A phenylalanine on a loop dominates this site: five nonpolar side chains of the starting binder gather around it. It belongs to a polymerase beta nucleotidyltransferase domain-containing protein from Bacteria, a family whose members transfer nucleotides. The binder is a 94-residue minibinder. Nothing here has been measured in a laboratory; every structure and every effect on binding is a computed prediction.

Target sequence: MTTEQQIVATFLPFAPEKIILFGSQAHGGNDEFSDIDLIIVYKTEKRFMDRLRDLYMAWNFSKAVDILAYTPDEFNMMIRENPFIQDAVANGKTLYARPH

Starting binder sequence: MRIVKTFMAHIEGAVKEAGIPYPKERLKEMQENFEEAIKAMLKAGVSPADIRSELDEFLAELIEAYKDAEKLYRTIEEINEKMKKLKEEAKAKQ

In silico complex, binder last:
Amino acid sequence: MTTEQQIVATFLPFAPEKIILFGSQAHGGNDEFSDIDLIIVYKTEKRFMDRLRDLYMAWNFSKAVDILAYTPDEFNMMIRENPFIQDAVANGKTLYARPH
Amino acid sequence: MRIVKTFMAHIEGAVKEAGIPYPKERLKEMQENFEEAIKAMLKAGVSPADIRSELDEFLAELIEAYKDAEKLYRTIEEINEKMKKLKEEAKAKQ
């Protein structure tokens, strides 16, 4: 399985609206601290830190992953207001988007 | 530095959800402290994997603390102090 296939297979059970790969892996480079940087957007009633625990626990591969987890409403706000998230989305690769 | 920005996003999300009035200036100072500490540790020869392990442990501490606003606040401040100490130790090795 490719790294992108591993990512989608791992997180699809959470019923995401969107999975975005950014950072070094989106551009074929290296990062000293993480191999994989992800934004995962999904509807949930879970508190912010419970989402992170669940998503990190689901990752069972040796590559180092960093995860940002937002609800759709939170993500839409972050795109408007947060330069780090703006840059991540602009330069990232959408690995999965829920069809409507 | 991406790893620091991600960690700060975790702190910001947690304090916002808990209703803690954490000033933006304090968050900026913490981000600068983390970036300086990581640069000092790299210069002192600490491996990126060991640095990441420290940040992973800090995230686990936040996850344990986040349901109690007072404990979350104390945990964030303790993490910042730990990073200051790691920075000082790394600079002493130069």
């Amino acid at each position: 399985m490719t790294t992108e296939q591993q990512i989608v297979a791992t997180f699809l059970p959470f019923a995401p609206e969107k999975i975005i790969l950014f950072g070094s892996q989106a551009h074929g480079g290296n990062d000293e601290f993480s191999d994989i940087d992800l934004i995962i957007v999904y509807k949930t009633e879970k508190r912010f830190m419970d989402r992170l625990r669940d998503l990190y626990m689901a990752w069972n591969f040796s590559k180092a992953v960093d995860i940002l987890a937002y609800t759709p409403d939170e993500f839409n706000m972050m795109i408007r207001e947060n330069p780090f998230i703006q840059d991540a989305v602009a330069n990232g690769k959408t690995l999965y988007a829920r069809p409507h | 530095m991406r790893i620091v920005k991600t960690f700060m996003a975790h702190i910001e999300g947690a304090v916002k959800e808990a209703g803690i009035p954490y000033p933006k200036e304090r968050l900026k100072e913490m981000q600068e402290n983390f970036e300086e500490a990581i640069k000092a540790m790299l210069k002192a020869g600490v491996s990126p994997a060991d640095i990441r392990s420290e940040l992973d442990e800090f995230l686990a501490e936040l996850i344990e603390a986040y349901k109690d606003a007072e404990k979350l606040y104390r945990t964030i401040e303790e993490i910042n102090e730990k990073m200051k100490k790691l920075k000082e130790e790394a600079k002493a090795k130069q």

The phenylalanine is target Phe33, and the binder surrounds it with Ile3, Ile38, Leu42, Pro48 and Ile51. Beside it lies a cluster of acidic target residues. Binder Arg2 forms salt bridges with Asp31 and Asp37, and binder Arg52 forms one with Asp66. Further along, target Met49 meets the binder's Ala14, Leu59, Leu62 and Ile63, while target Leu68 and Phe84 meet Thr6 and Lys5. Each variant below is compared with the incumbent, the best design so far, which at first is the starting binder.

Variant 1: Y66S

Tyr66 sits on the binder's third helix. It lies against target Arg47, Met49 and Asp50, and also hydrogen-bonds to Asp50. The mutation replaces this large aromatic side chain with a small polar one.

With Y66S in place, the target is predicted to be engaged better than by the incumbent. The variant becomes the new incumbent. Ser66 keeps only the contact with Met49, and nearby Leu59 loses its own contact with Met49. Contacts alone don't explain a gain that comes with fewer of them; perhaps the smaller side chain relieves crowding.

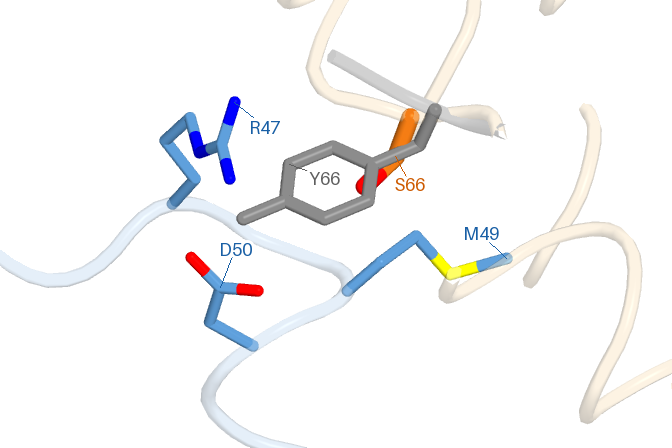
Close-up of Y66S with target residues Arg47, Met49 and Asp50 in blue, the old side chain in gray and the new one in orange. Here and below, any dashes link polar atoms that lie close in one sampled model; the text follows the consensus of the predictions, so the two can differ.

Variant 2: K5N

Lys5, on the first helix, lies against target Phe84. Asparagine is shorter and carries no charge.

The K5N variant's predicted engagement with the target likely remains steady, so the incumbent stays. Asn5 still touches Phe84. The lysine has no charged partner on the target here, which may be why its charge can go at little cost.

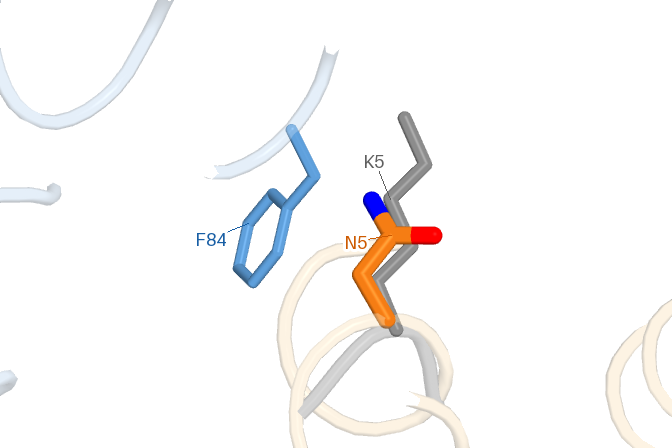
Close-up of K5N beside target Phe84.

Variant 3: R52M

Arg52, on the third helix, does several jobs at once. It forms a salt bridge with target Asp66, hydrogen-bonds to the backbone of Phe33 and Val65, and rests against Ala64. Methionine is also long, but uncharged.

Our model estimates that R52M greatly diminishes binding, and the incumbent is kept. Met52 makes no lasting contact with the target. The disturbance spreads, too: Ile38 loses Phe33, Leu62 loses Met49 and Ile63 loses Arg53. The likely reason is that methionine can neither pair with an acidic residue nor replace the arginine's hydrogen bonds.

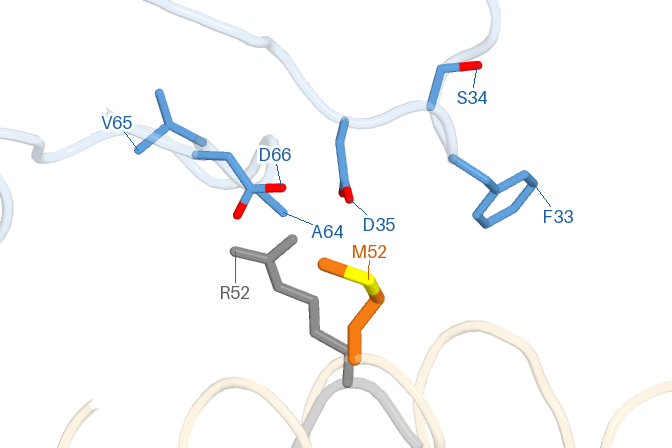
Close-up of R52M with target residues Phe33, Ser34, Asp35, Ala64, Val65 and Asp66.

Variant 4: A9L

Ala9, on the first helix, only grazes target Phe48, Leu68 and Tyr70. Leucine extends a larger nonpolar side chain from the same place.

With A9L in place, the target is predicted to be engaged better than by the incumbent. The mutation is carried forward alongside Y66S. Leu9 now lies against Leu68, Phe84 and Ile85, all nonpolar, so the likely benefit is greasy surface covered by a greasy side chain.

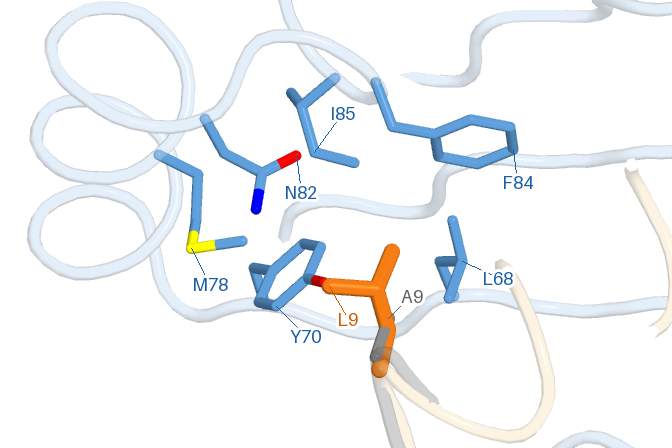
Close-up of A9L with target residues Leu68, Tyr70, Met78, Asn82, Phe84 and Ile85.

Variant 5: K5L

Position 5 is revisited. Lys5 still rests against target Phe84, and leucine would make that meeting wholly nonpolar.

The K5L variant's predicted engagement with the target likely remains steady, and the incumbent is unchanged. Leu5 touches Phe84 just as the lysine does. Elsewhere, the binder's Lys67 comes close to target Arg53, a pairing of like charges that may offset any small benefit.

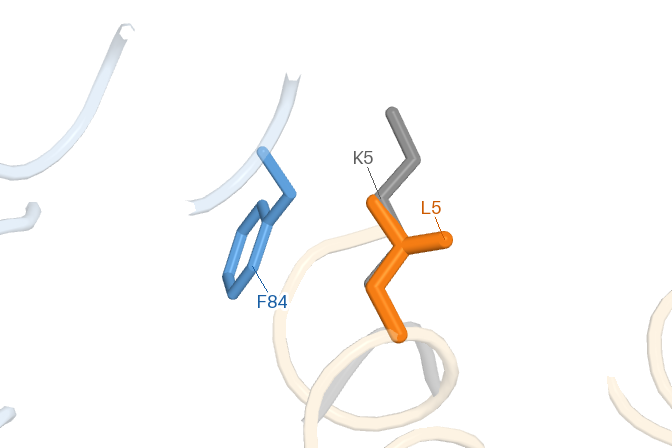
Close-up of K5L beside target Phe84.

Variant 6: L9A/K67D

Two mutations arrive together. Leu9 contacts target Leu68, Phe84 and Ile85, and L9A returns it to alanine. Lys67, in a loop, lies against target Arg47, and K67D reverses its charge.

Our model estimates that L9A/K67D diminishes binding, so neither mutation is kept. Ala9 again only skims Phe48, Leu68 and Tyr70, and Asp67 scarcely reaches Arg47. New polar contacts appear, from binder Glu12 to target Asn82 and from Lys16 to Glu81, but they don't appear to compensate. The lost nonpolar cover at position 9 is a plausible cause, though this pair cannot separate the two changes.

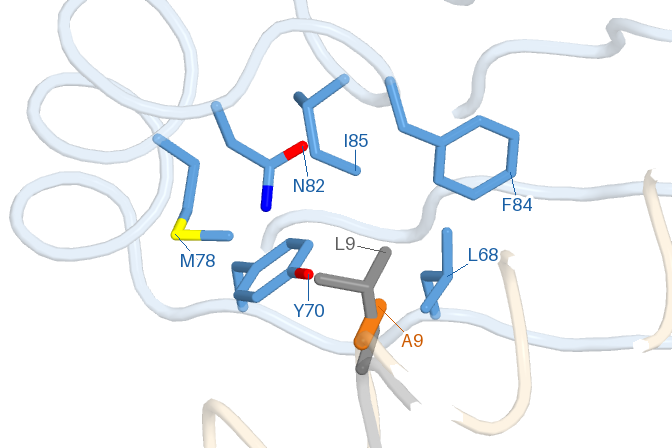
Close-up of L9A with target residues Leu68, Tyr70, Met78, Asn82, Phe84 and Ile85.

Variant 7: L9I

Leu9 and its three nonpolar neighbors, target Leu68, Phe84 and Ile85, are tested more finely. Isoleucine is as greasy as leucine and has the same number of atoms, but it branches closer to the backbone.

With L9I in place, the target is predicted to be engaged worse than by the incumbent, which remains in place. Ile9 keeps Leu68 and Phe84 but loses Ile85. Binder Glu17 gains a salt bridge with target Arg47, apparently not enough to make up the difference. Side-chain shape, and not only greasiness, seems to matter here.

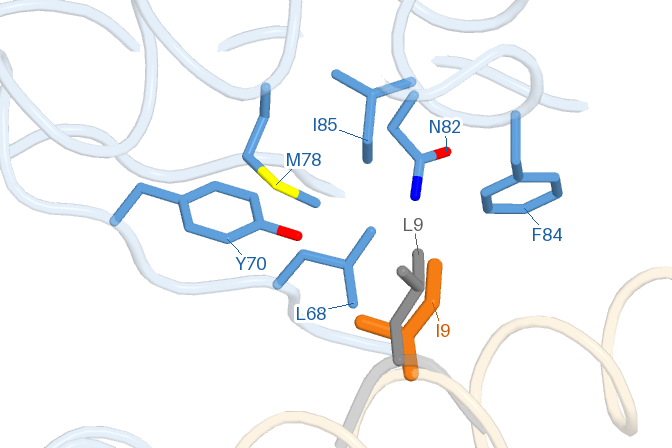
Close-up of L9I with target residues Leu68, Tyr70, Met78, Asn82, Phe84 and Ile85.

Variant 8: A14M

Ala14, on the first helix, rests against target Met49. Methionine offers a much longer nonpolar side chain at the same spot.

The A14M variant's predicted engagement with the target likely fades, and the incumbent stays. Met14 touches Met49 and nothing new, while Lys67 loses its contact with Arg47. The contacts explain little; the extra bulk may simply be hard to accommodate.

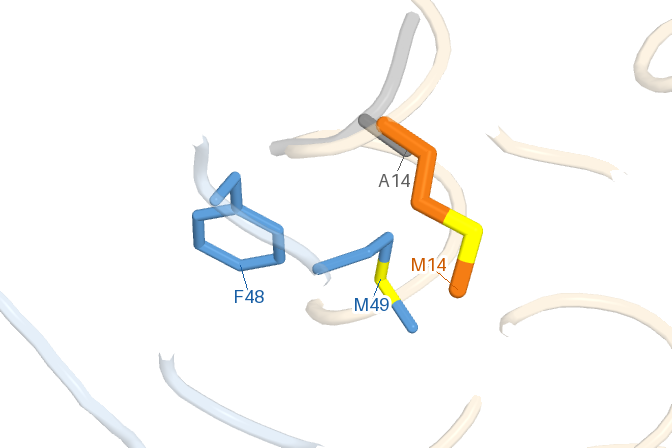
Close-up of A14M with target residues Phe48 and Met49.

Variant 9: I3T/L9G

Both mutations fall on the first helix. Ile3 is one of the side chains around target Phe33, and I3T makes it smaller and polar. Leu9 covers Leu68, Phe84 and Ile85, and L9G removes its side chain entirely.

Our model estimates that I3T/L9G greatly diminishes binding, and both mutations are dropped. Thr3 hydrogen-bonds to target Asp35 and Asp66, but Gly9 only brushes Phe48 and Leu68. Arg2 loses contact with Asp37 and Phe84, and Leu42 loses Phe33. Less nonpolar cover is the likely reason, with the share owed to each mutation unresolved.

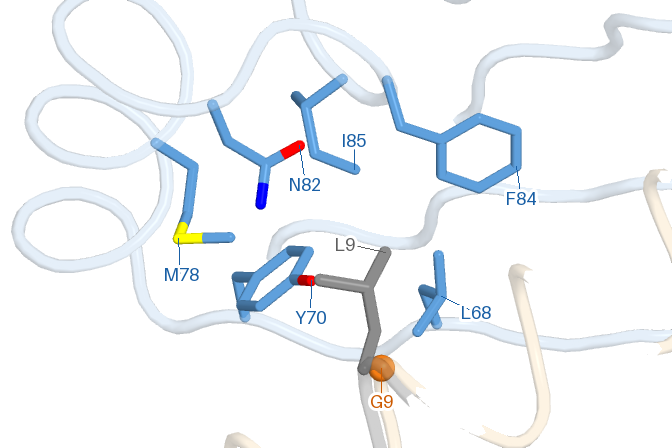
Close-up of L9G with target residues Leu68, Tyr70, Met78, Asn82, Phe84 and Ile85.

Variant 10: K67R

Lys67 lies against target Arg47 despite their matching charges. Arginine keeps the positive charge on a larger side chain.

With K67R in place, the target is predicted to be engaged as well as by the incumbent, which is retained. Arg67 still rests against Arg47 and forms a salt bridge with target Asp50. Attraction to the aspartate and repulsion from the arginine may roughly cancel.

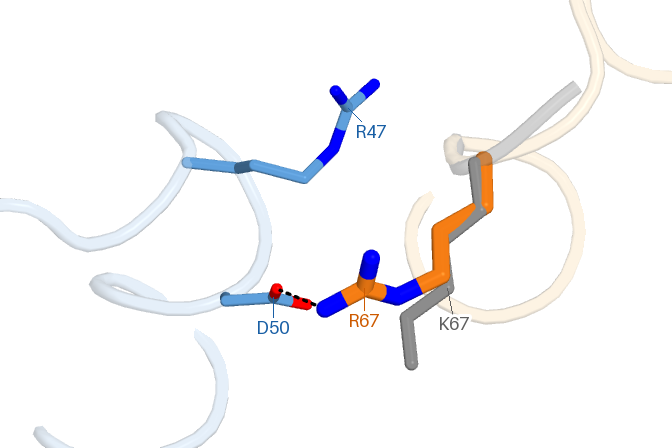
Close-up of K67R with target residues Arg47 and Asp50.

Variant 11: L9H/H10V

Two neighboring residues change together. Leu9 contacts target Leu68, Phe84 and Ile85, and L9H makes it polar. His10 rests against target Leu52, and H10V makes it nonpolar.

The L9H/H10V variant's predicted engagement with the target likely fades, so the incumbent holds. His9 keeps Leu68 and Phe84 but not Ile85, while Val10 touches Met49 and Leu52. Glu17 gains a salt bridge with Arg47, yet Arg2 loses its salt bridge with Asp37 and Arg52 its hydrogen bond to the backbone of Phe33. Those polar losses may contribute, but the pair leaves the individual effects unknown.

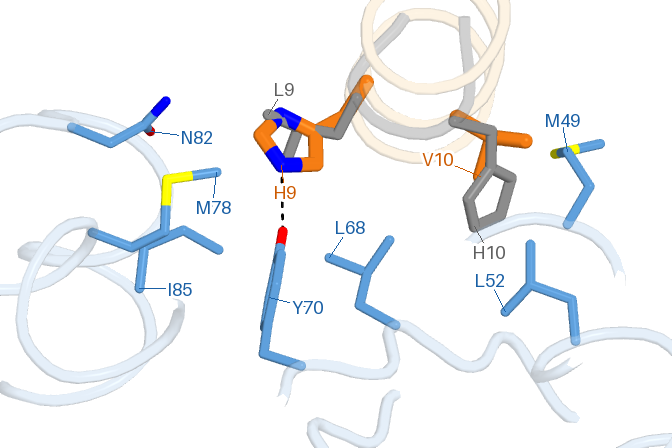
Close-up of L9H/H10V with target residues Met49, Leu52, Leu68, Tyr70, Met78, Asn82 and Ile85.

Variant 12: H10W/E17D

Again two mutations come together on the first helix. His10 rests against target Leu52, and H10W installs a large aromatic side chain. Glu17 lies against Arg47 and Phe48 and hydrogen-bonds to the backbone of Phe48; E17D shortens it but keeps the negative charge.

Our model estimates that H10W/E17D boosts binding. Both mutations join Y66S and A9L in the new incumbent. Trp10 reaches Phe48, Leu52 and Asp66 and hydrogen-bonds to the backbone of Ile67. Asp17 keeps its earlier contacts and adds a hydrogen bond to the backbone of Met49. Tryptophan's broad, mostly nonpolar surface may help, but neither mutation can claim the gain alone.

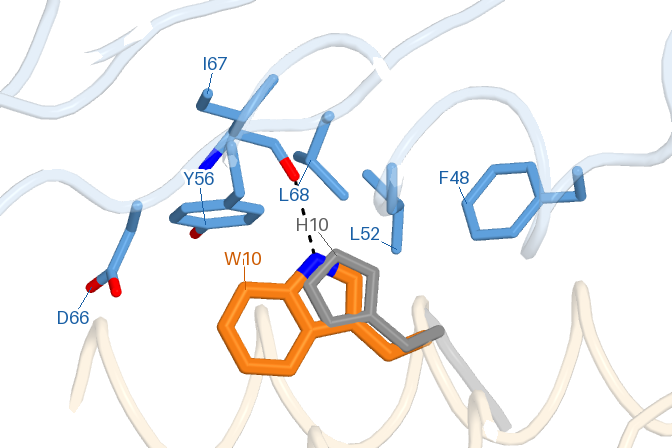
Close-up of H10W with target residues Phe48, Leu52, Tyr56, Asp66, Ile67 and Leu68.

Variant 13: P48K

Pro48, on the third helix, touches target Glu32 and Phe33. Lysine brings a long, positively charged side chain close to that glutamate.

With P48K in place, the target is predicted to be engaged as well as by the incumbent, which stays. Lys48 keeps Phe33 but loses Glu32, and no salt bridge forms. The surviving contact with Phe33 may be what holds the prediction level.

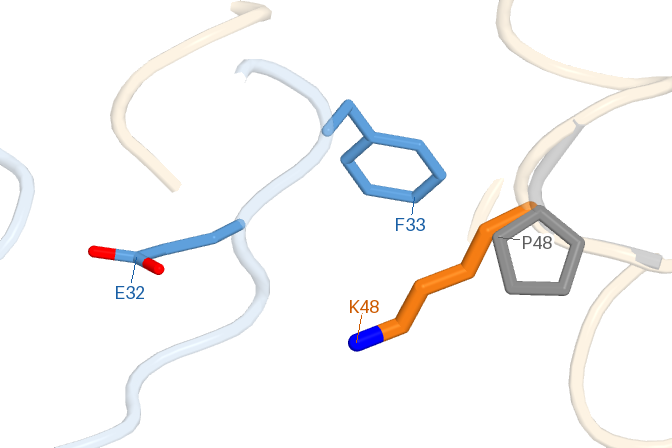
Close-up of P48K with target residues Glu32 and Phe33.

Variant 14: L9F

Leu9, against target Leu68, Phe84 and Ile85, now gives way to phenylalanine, which is nonpolar but larger and aromatic.

The L9F variant's predicted engagement with the target likely fades, and leucine is kept. Phe9 holds Leu68 and Phe84, loses Ile85, and newly touches Met78 and Asn82. Part of the larger ring thus meets a polar residue, which may suit it less well.

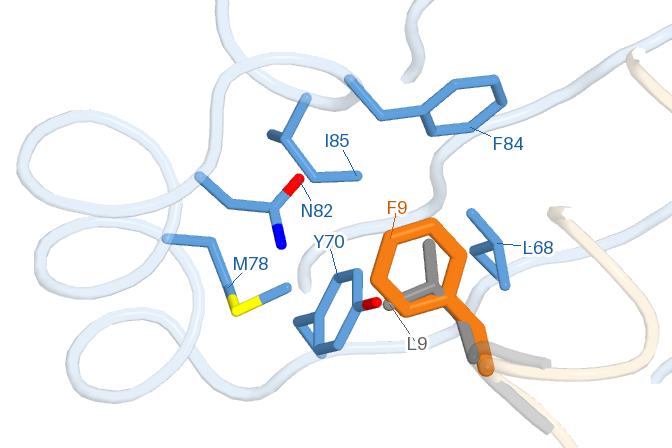
Close-up of L9F with target residues Leu68, Tyr70, Met78, Asn82, Phe84 and Ile85.

Variant 15: I3T

Here I3T is tried by itself. Ile3 rests against target Phe33, and threonine is smaller and more polar.

Our model estimates that I3T does not change binding, and the incumbent stays. Thr3 still touches Phe33, whose other nonpolar neighbors probably cushion the change. This makes L9G the likelier source of the large loss in I3T/L9G, although the incumbent has changed since then.

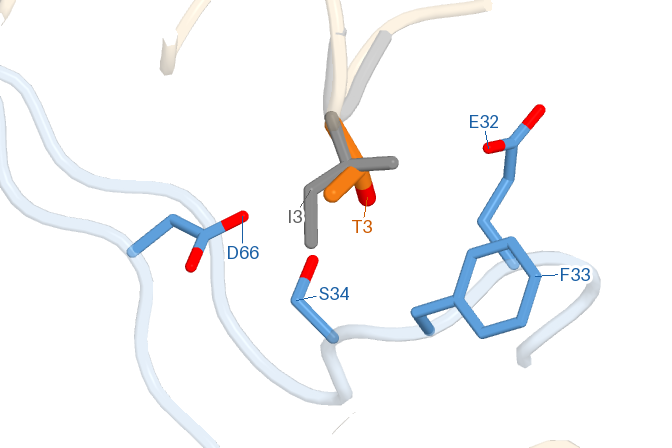
Close-up of I3T with target residues Glu32, Phe33, Ser34 and Asp66.

Variant 16: S66M

Ser66 touches target Met49, and its backbone hydrogen-bonds to Arg47. Methionine adds a long nonpolar side chain.

With S66M in place, the target is predicted to be engaged worse than by the incumbent, so serine remains. Met66 keeps both interactions and also lies against Arg47. A nonpolar side chain gains little from a charged neighbor, which may be part of the reason.

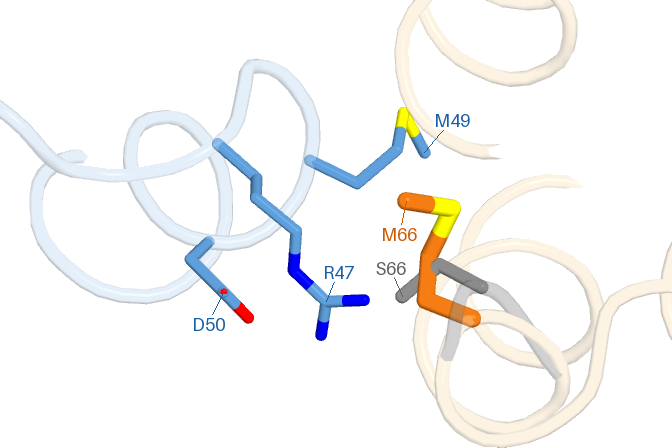
Close-up of S66M with target residues Arg47, Met49 and Asp50.

Variant 17: I3P

Ile3 rests against target Phe33. Proline is also nonpolar, but it is more compact and rigid.

The I3P variant's predicted engagement with the target likely remains steady, and the incumbent is unchanged. Pro3 still meets Phe33. Arg52 gains a salt bridge with target Asp35, while Leu42 loses Phe33 and binder Asp56 comes near Asp66, which has the same charge. These gains and losses may balance.

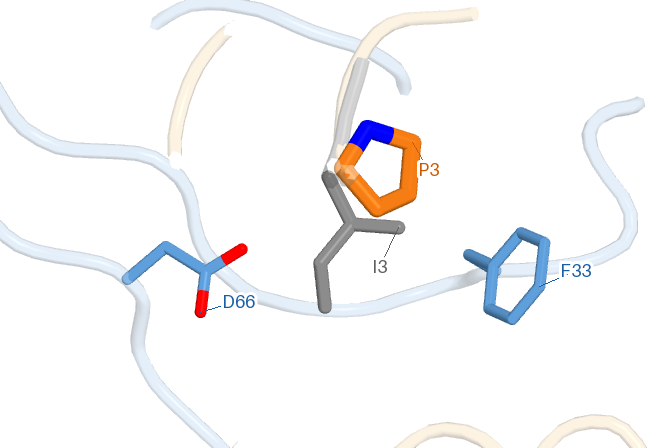
Close-up of I3P with target residues Phe33 and Asp66.

The best design

The overall best is the incumbent set by H10W/E17D, which carries Y66S, A9L, H10W and E17D. It is predicted to bind far better than the starting binder.

Final binder sequence: MRIVKTFMLWIEGAVKDAGIPYPKERLKEMQENFEEAIKAMLKAGVSPADIRSELDEFLAELIEASKDAEKLYRTIEEINEKMKKLKEEAKAKQ

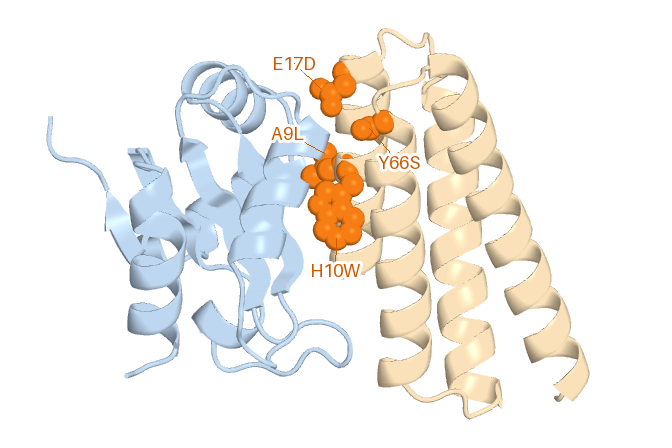
The whole final complex, with the target in pale blue, the binder in pale orange and the side chains that differ from the start as orange spheres.

What this target wants from a binder

The predictions favor an arginine at binder position 52, facing target Asp66 and the backbone of Phe33 and Val65. Losing its charge and hydrogen bonds to methionine brings a large predicted drop. Arg2 appears to play a similar role toward Asp31 and Asp37, though no variant tests it directly.

Position 9 favors leucine, set against Leu68, Phe84 and Ile85. Isoleucine and phenylalanine are each predicted to be worse alone; alanine, glycine and histidine also appear in weaker variants, but always with a second mutation. At positions 10 and 17, tryptophan and aspartate are favored as a pair, with their separate contributions unknown.

Near Met49, small side chains do better: serine over tyrosine or methionine at position 66, and alanine over methionine at position 14. More contact is not automatically stronger predicted binding.

Phe33 wants nonpolar company, but its individual neighbors have some freedom. Position 3 tolerates threonine or proline, and position 48 tolerates lysine. Position 5 accepts lysine, asparagine or leucine against Phe84, and position 67 accepts lysine or arginine; aspartate there is tested only alongside L9A, so its own effect stays open.

The predictions therefore favor keeping Arg52 and Leu9, matching charge to the acidic cluster and greasy side chains to the nonpolar patch, and avoiding extra bulk beside Met49.